Q: The target is a four helix bundle protein from Candidatus Lokiarchaeota archaeon.

Target sequence: MAWGGSLNKNGTKYYRIIRSVEKTIRCLEDLKPIFEEEEQKTLEKTIQIIVDYIDSLTESAARKEDKE

Starting minibinder: HEAAIALIQALFLYRRAKRRLEAAEAEAEEEGDDESLRRVRRKYRTLRRLKRNFRRYKRDLSDLAEDQAEDPSPEARATARMARVFDFIVDQLD

The two are predicted to dock like this:
Amino acid sequence: MAWGGSLNKNGTKYYRIIRSVEKTIRCLEDLKPIFEEEEQKTLEKTIQIIVDYIDSLTESAARKEDKE
Amino acid sequence: HEAAIALIQALFLYRRAKRRLEAAEAEAEEEGDDESLRRVRRKYRTLRRLKRNFRRYKRDLSDLAEDQAEDPSPEARATARMARVFDFIVDQLD
């Protein structure tokens, strides 16, 4: 029973969000030199938390795939 | 909670970068420093990408939260919370 022949809608939406967050990380890294040293440390911590969030989204995407 | 705080911090970093690039642009224009102007403008392209990414993320989050509106799971509640946070963030981009 294949609906549309692609990932289900929720799985696809999770991966679009994951891609947007990954691009956000790359933009923040490109901007890092503009900031002072202390701000760069804050930026690095912020990026790490966002990476952990991507991992969480990836797990959610896996759970929402056609397992039912 | 942690992801929401981190993304709000990303908004603050975006605004701070914007202010610094505006100042750098004004300084380069005043000095007639074309090379510095080009460097600043390359970084403006990155800011525009970041702004676009925030808007795309907010749209996709809201869409996902709407799909999960009647789901009581912790994941669905976190998505809804994040969608509301990003409505605020996008309102603050301009």
């Amino acid at each position: 029973m294949a609906w549309g022949g692609s990932l289900n809608k929720n799985g696809t939406k999770y991966y679009r969000i994951i891609r947007s967050v990954e691009k956000t990380i790359r933009c923040l890294e490109d901007l890092k030199p503009i900031f002072e040293e202390e701000e760069q440390k804050t930026l690095e911590k912020t990026i790490q938390i966002i990476v952990d969030y991507i991992d969480s989204l990836t797990e959610s995407a896996a759970r929402k795939e056609d397992k039912e | 909670h942690e992801a929401a705080i981190a993304l709000i911090q990303a908004l603050f970093l975006y605004r701070r970068a914007k202010r610094r690039l505006e100042a750098a642009e004004a300084e380069a224009e005043e000095e007639g420093d074309d090379e510095s102007l080009r460097r600043v403008r390359r970084k403006y392209r990155t800011l525009r990408r970041l702004k676009r990414n925030f808007r795309r993320y907010k749209r996709d989050l809201s869409d996902l939260a709407e799909d999960q509106a009647e789901d009581p799971s912790p994941e669905a509640r976190a998505t809804a919370r994040m969608a509301r946070v990003f409505d605020f963030i996008v309102d603050q981009l301009d």

A: All structures and outcomes here are computed, and no affinity is measured.

Q: What does A6K, in the binder's first helix, do?

A: It is predicted to weaken binding greatly. The original alanine rests against the target's I49, while the lysine mutant has no reliable bound arrangement. Its contacts therefore cannot be interpreted, though a long, charged side chain may simply not fit where a methyl group sits.

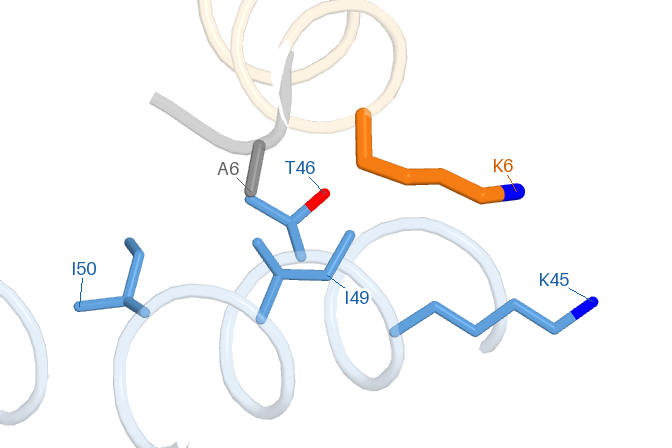
A6K beside target K45, T46, I49 and I50, with the old side chain in gray, the new one in orange and target residues in blue. Here and below, any dashes link polar atoms that lie close in one sampled model; some don't hold up in repeat predictions, and the text doesn't count them.

Q: What about R56H, in the second helix?

A: Predicted affinity is about the same. The arginine lies near the target's K23, another positive charge, and histidine removes that pairing while only grazing target S20. Any repulsion apparently costs little, so the starting design remains the running best.

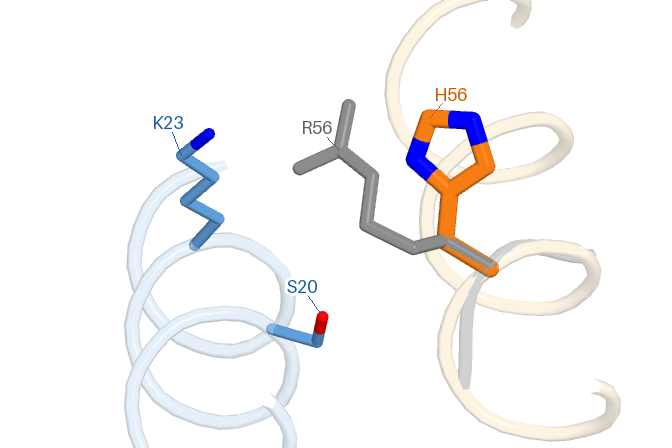
R56H with target S20 and K23.

Q: How does L61F, further along that helix, fare?

A: It underperforms in silico. Leucine lies against target I17, and phenylalanine keeps that contact while reaching target Y53. However, binder Y57 shifts toward target S20, losing its hydrogen bond to Y53, and both Y57 and binder L64 come away from I17. The larger ring seems to displace its neighbors.

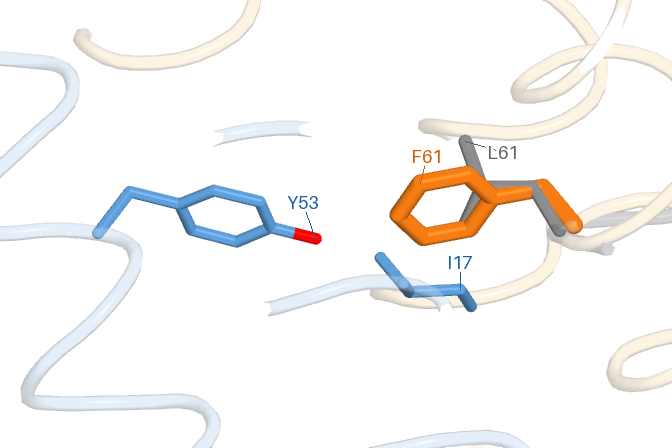
L61F with target I17 and Y53.

Q: And D60T, one position earlier?

A: The modelled interaction gets weaker. Aspartate touches target I17; threonine touches both I17 and target K13, but binder L64 loses its contact with I17. The mutation also removes a negative charge near the target's K13 and R16, which could contribute to the decline.

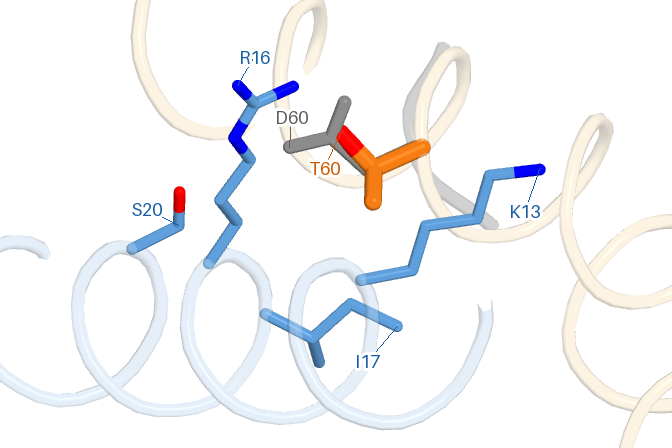
D60T with target K13, R16, I17 and S20.

Q: What happens with R16L, in the binder's first helix?

A: It outperforms the starting design in silico and becomes the running best. The arginine leans on target F35 and forms a salt bridge with target E39. Leucine gives up the bridge but sits against both residues. A compact hydrophobic side chain plausibly suits the aromatic ring better, and binder R20 is still there to pair with E39.

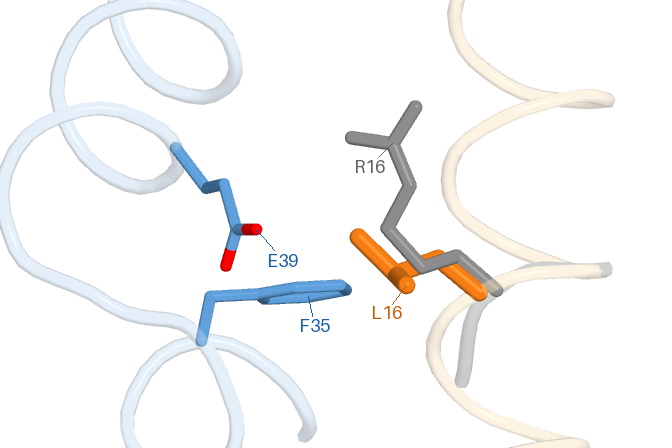
Binder mutation R16L with target F35 and E39.

Q: With R16L carried forward, what does D60L do?

A: Predicted affinity is lower. In the running best, the aspartate lies against the target's R16. Leucine keeps that contact and adds target I17, while binder N53 parts from target K23. Both threonine and leucine gain contact here yet fall behind, suggesting that a negative charge suits this positively charged neighborhood.

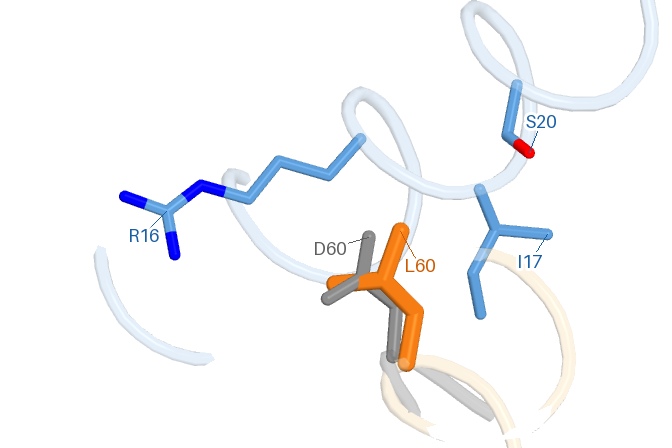
D60L with target R16, I17 and S20.

Q: How about N53E, in the binder's second helix?

A: It comes out behind in the prediction. Asparagine rests on target K23. Glutamate stays there and adds hydrogen bonding to target S20, including through its backbone, but forms no salt bridge with the lysine. The contacts do not explain the decline, although partly burying an unpaired charge is one possible cost.

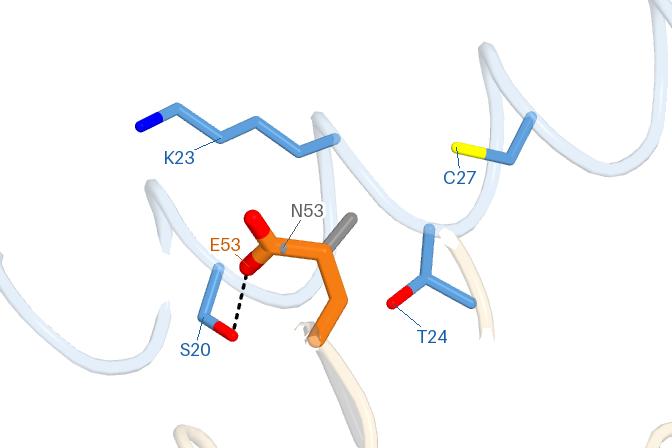
N53E with target S20, K23, T24 and C27.

Q: What is the result of L47E, in the same helix?

A: The modelled interaction gets much weaker. Leucine and glutamate both just brush target L31, and binder L50 even gains contact with target L28, so lost contacts are not the explanation. A charge may be poorly tolerated beside this hydrophobic patch, or the leucine may help hold the binder's own helices together.

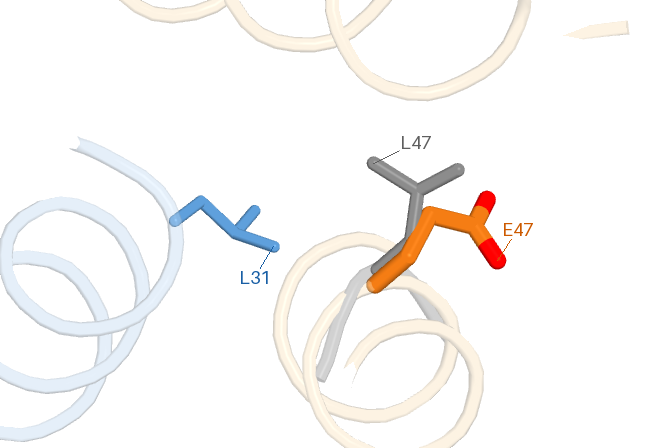
L47E with target L31.

Q: And L21F, in the first helix?

A: This mutant falls far behind in the prediction. Leucine sits against target I34, and phenylalanine touches both I34 and target L31. Meanwhile, binder R20 and K43 lose their packing against I34. The ring probably crowds a spot where several side chains already fit together.

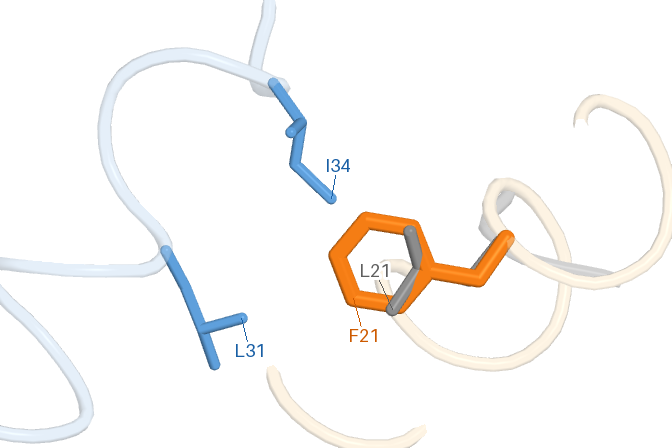
L21F with target L31 and I34.

Q: What does A3I do, near the binder's N-terminus?

A: It is predicted to weaken binding. Alanine touches target Y53, while isoleucine extends to target I49 and I50 as well. Binder M82, in the third helix, loses its own contact with Y53. The surface is hydrophobic, but the branched side chain may take up space at a neighbor's expense.

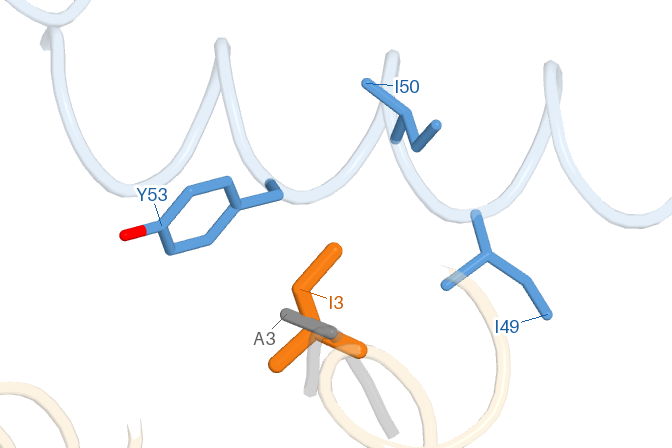
A3I with target I49, I50 and Y53.

Q: How does E75Q, in the third helix, compare?

A: It underperforms the running best in silico. Glutamate forms a salt bridge with target R63, whereas neutral glutamine only skims target Y14, S60 and R63. Binder D71 gains a bridge to target K64. The lost pairing is a tempting explanation, but one substitution cannot establish that this position needs a negative charge.

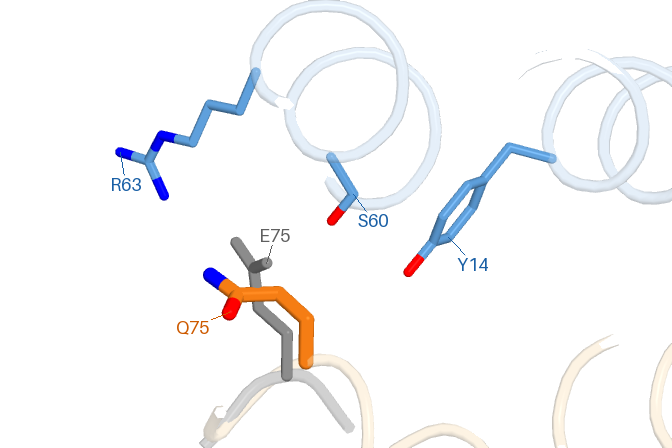
E75Q with target Y14, S60 and R63.

Q: Back in the first helix, what about A6E?

A: Predicted affinity is much lower. Glutamate keeps alanine's contact with target I49 and adds a backbone hydrogen bond to target T46, but the binder shifts. Its A3 leaves target Y53, its Q9 loses a hydrogen bond to T46, and its K43 leaves target I34. Both charges fare badly at position 6, which may point to size.

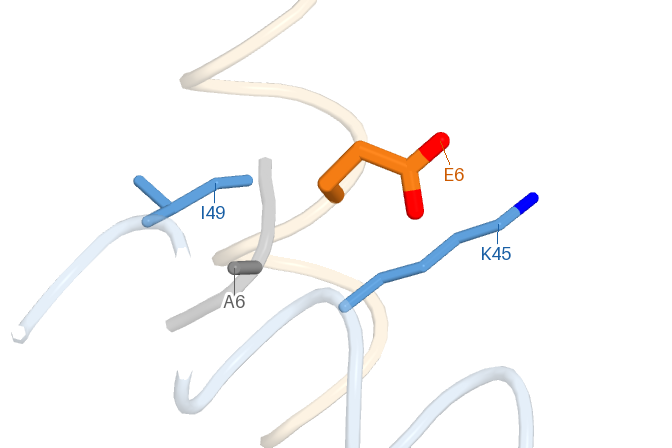
A6E with target K45 and I49, the old binder overlaid on the new pose.

Q: And A6L at the same position?

A: It too underperforms by a wide margin in silico. Leucine reaches target I50 in addition to I49, yet binder A3 loses contact with target Y53, binder Y57 loses its hydrogen bond to that tyrosine, and binder N53 leaves target K23. With positive, negative and hydrophobic replacements all far behind, the likeliest reading is that the helices approach too closely here for a large side chain.

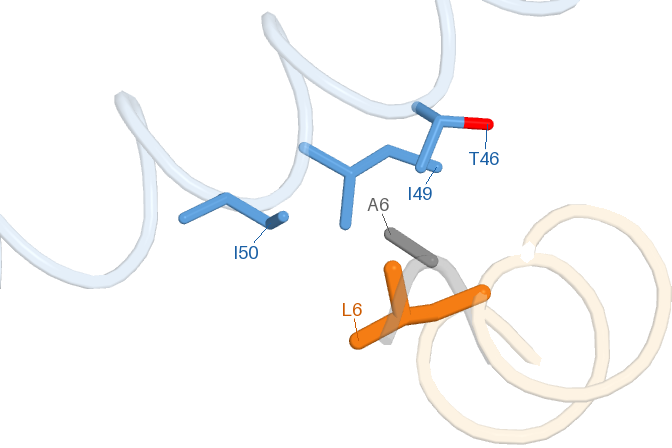
A6L with target T46, I49 and I50.

Q: What comes of Y57T, in the second helix?

A: The modelled interaction gets stronger, and this mutant becomes the running best. Tyrosine lies against target I17, V21 and Y53 and hydrogen bonds to Y53. Threonine trades all that for a hydrogen bond to target S20. Elsewhere, binder A17 settles onto target I34, binder L47 onto target L31 and binder R56 onto S20. Removing the bulky ring may let the helices seat more snugly along their length.

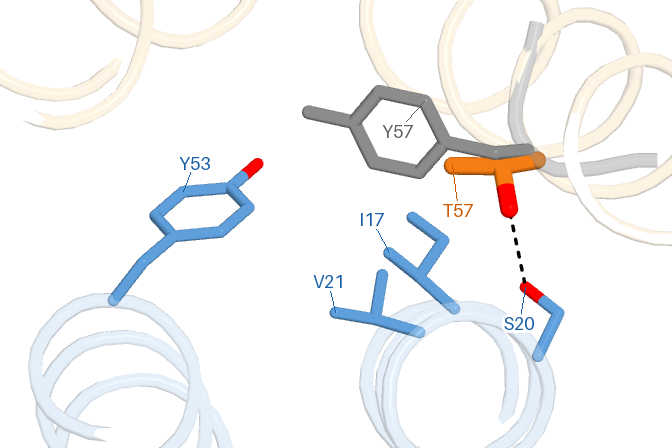
Y57T with target I17, S20, V21 and Y53.

Q: On top of R16L+Y57T, what does E75K do?

A: It comes out about level in the prediction and is not kept. Glutamate here has hydrogen bonds to target Y14 and S60 and a salt bridge to target R63. Lysine loses these and puts a positive charge near R63. The contacts do not explain this tolerance. Although E75Q is tested on a different background, the pair argues against treating the bridge as essential.

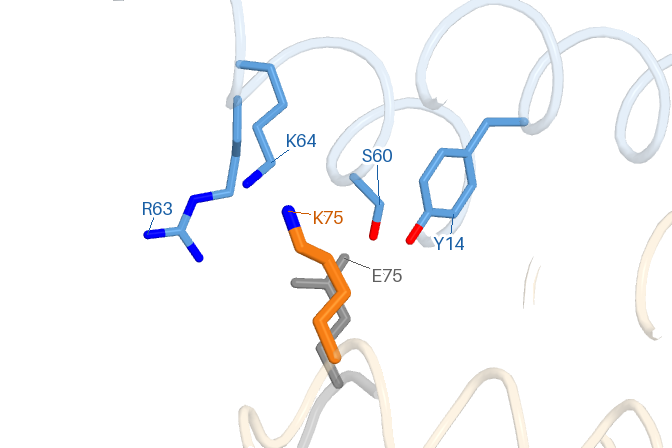
E75K with target Y14, S60, R63 and K64.

Q: What about Q9L, in the first helix?

A: Predicted affinity is essentially unchanged. In the running best, glutamine only grazes target T42 and T46, and leucine only grazes T46. Binder F54 gains contact with target T24, while binder D67 loses packing against target K13. Position 9 seems too loosely engaged for this swap to matter, and glutamine stays.

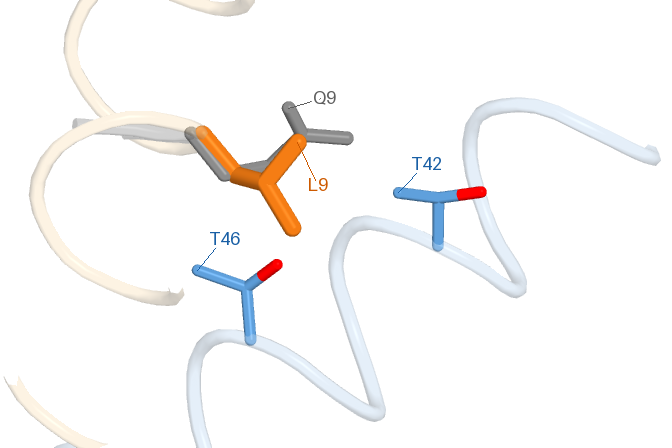
Q9L with target T42 and T46.

Q: And the binder mutation N53Y?

A: It performs about the same in silico and is not carried forward. Tyrosine keeps asparagine's contact with target K23 and extends to target C27. Again binder F54 meets target T24 and binder D67 loses packing against target K13. There appears to be room for a ring here, so glutamate's decline is unlikely to be about size.

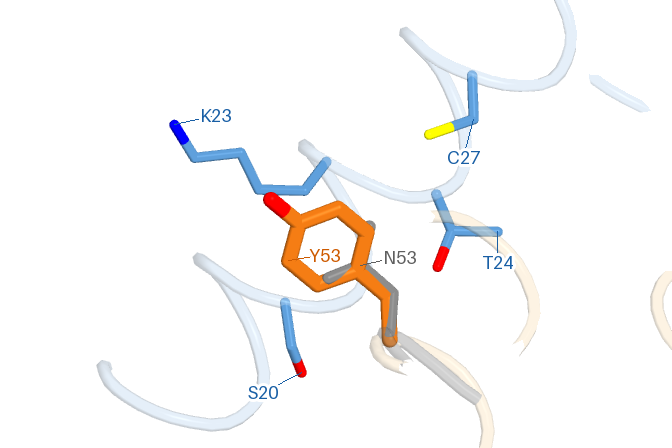
N53Y with target S20, K23, T24 and C27.

Q: Which design is best overall?

A: R16L+Y57T, which comes out far ahead of the starting design in the prediction and has a confidently modelled interface.

Final sequence: HEAAIALIQALFLYRLAKRRLEAAEAEAEEEGDDESLRRVRRKYRTLRRLKRNFRRTKRDLSDLAEDQAEDPSPEARATARMARVFDFIVDQLD

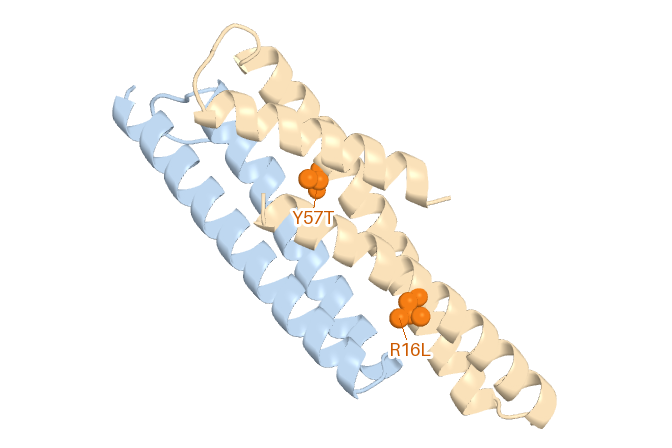
The final complex, with the target in pale blue, the binder in pale orange and the changed side chains of R16L+Y57T as orange spheres.

Q: What does this target want from a binder?

A: The predictions favor closely fitting helices with modest side chains over its hydrophobic surface. In the binder's first helix, that means alanines at 3 and 6 against target Y53 and I49, leucine at 16 against F35, and leucine at 21 against I34. In the second, they favor leucine at 47 beside target L31, threonine at 57 bonding to S20, leucine at 61 on I17, and aspartate at 60 near the target's basic residues.

Other positions carry the modelled interface but are not varied, so their preferences are less certain. Binder L7, A10, L13, A17, T46, L50, L64 and M82 supply packing, while binder R20 pairs with target E39, binder K43 with target D30, and binder D63 and D67 with target K13. Positions 9 and 56 tolerate the replacements tried, and 53 and 75 give mixed results.

The predictions disfavor added bulk at binder positions 3, 21, 61 and especially 6, glutamate at 47 or 53, and loss of the acid at 60. Extra contacts at one residue often cost its neighbors theirs, so the fit of the whole helix appears to matter more than the reach of any single side chain.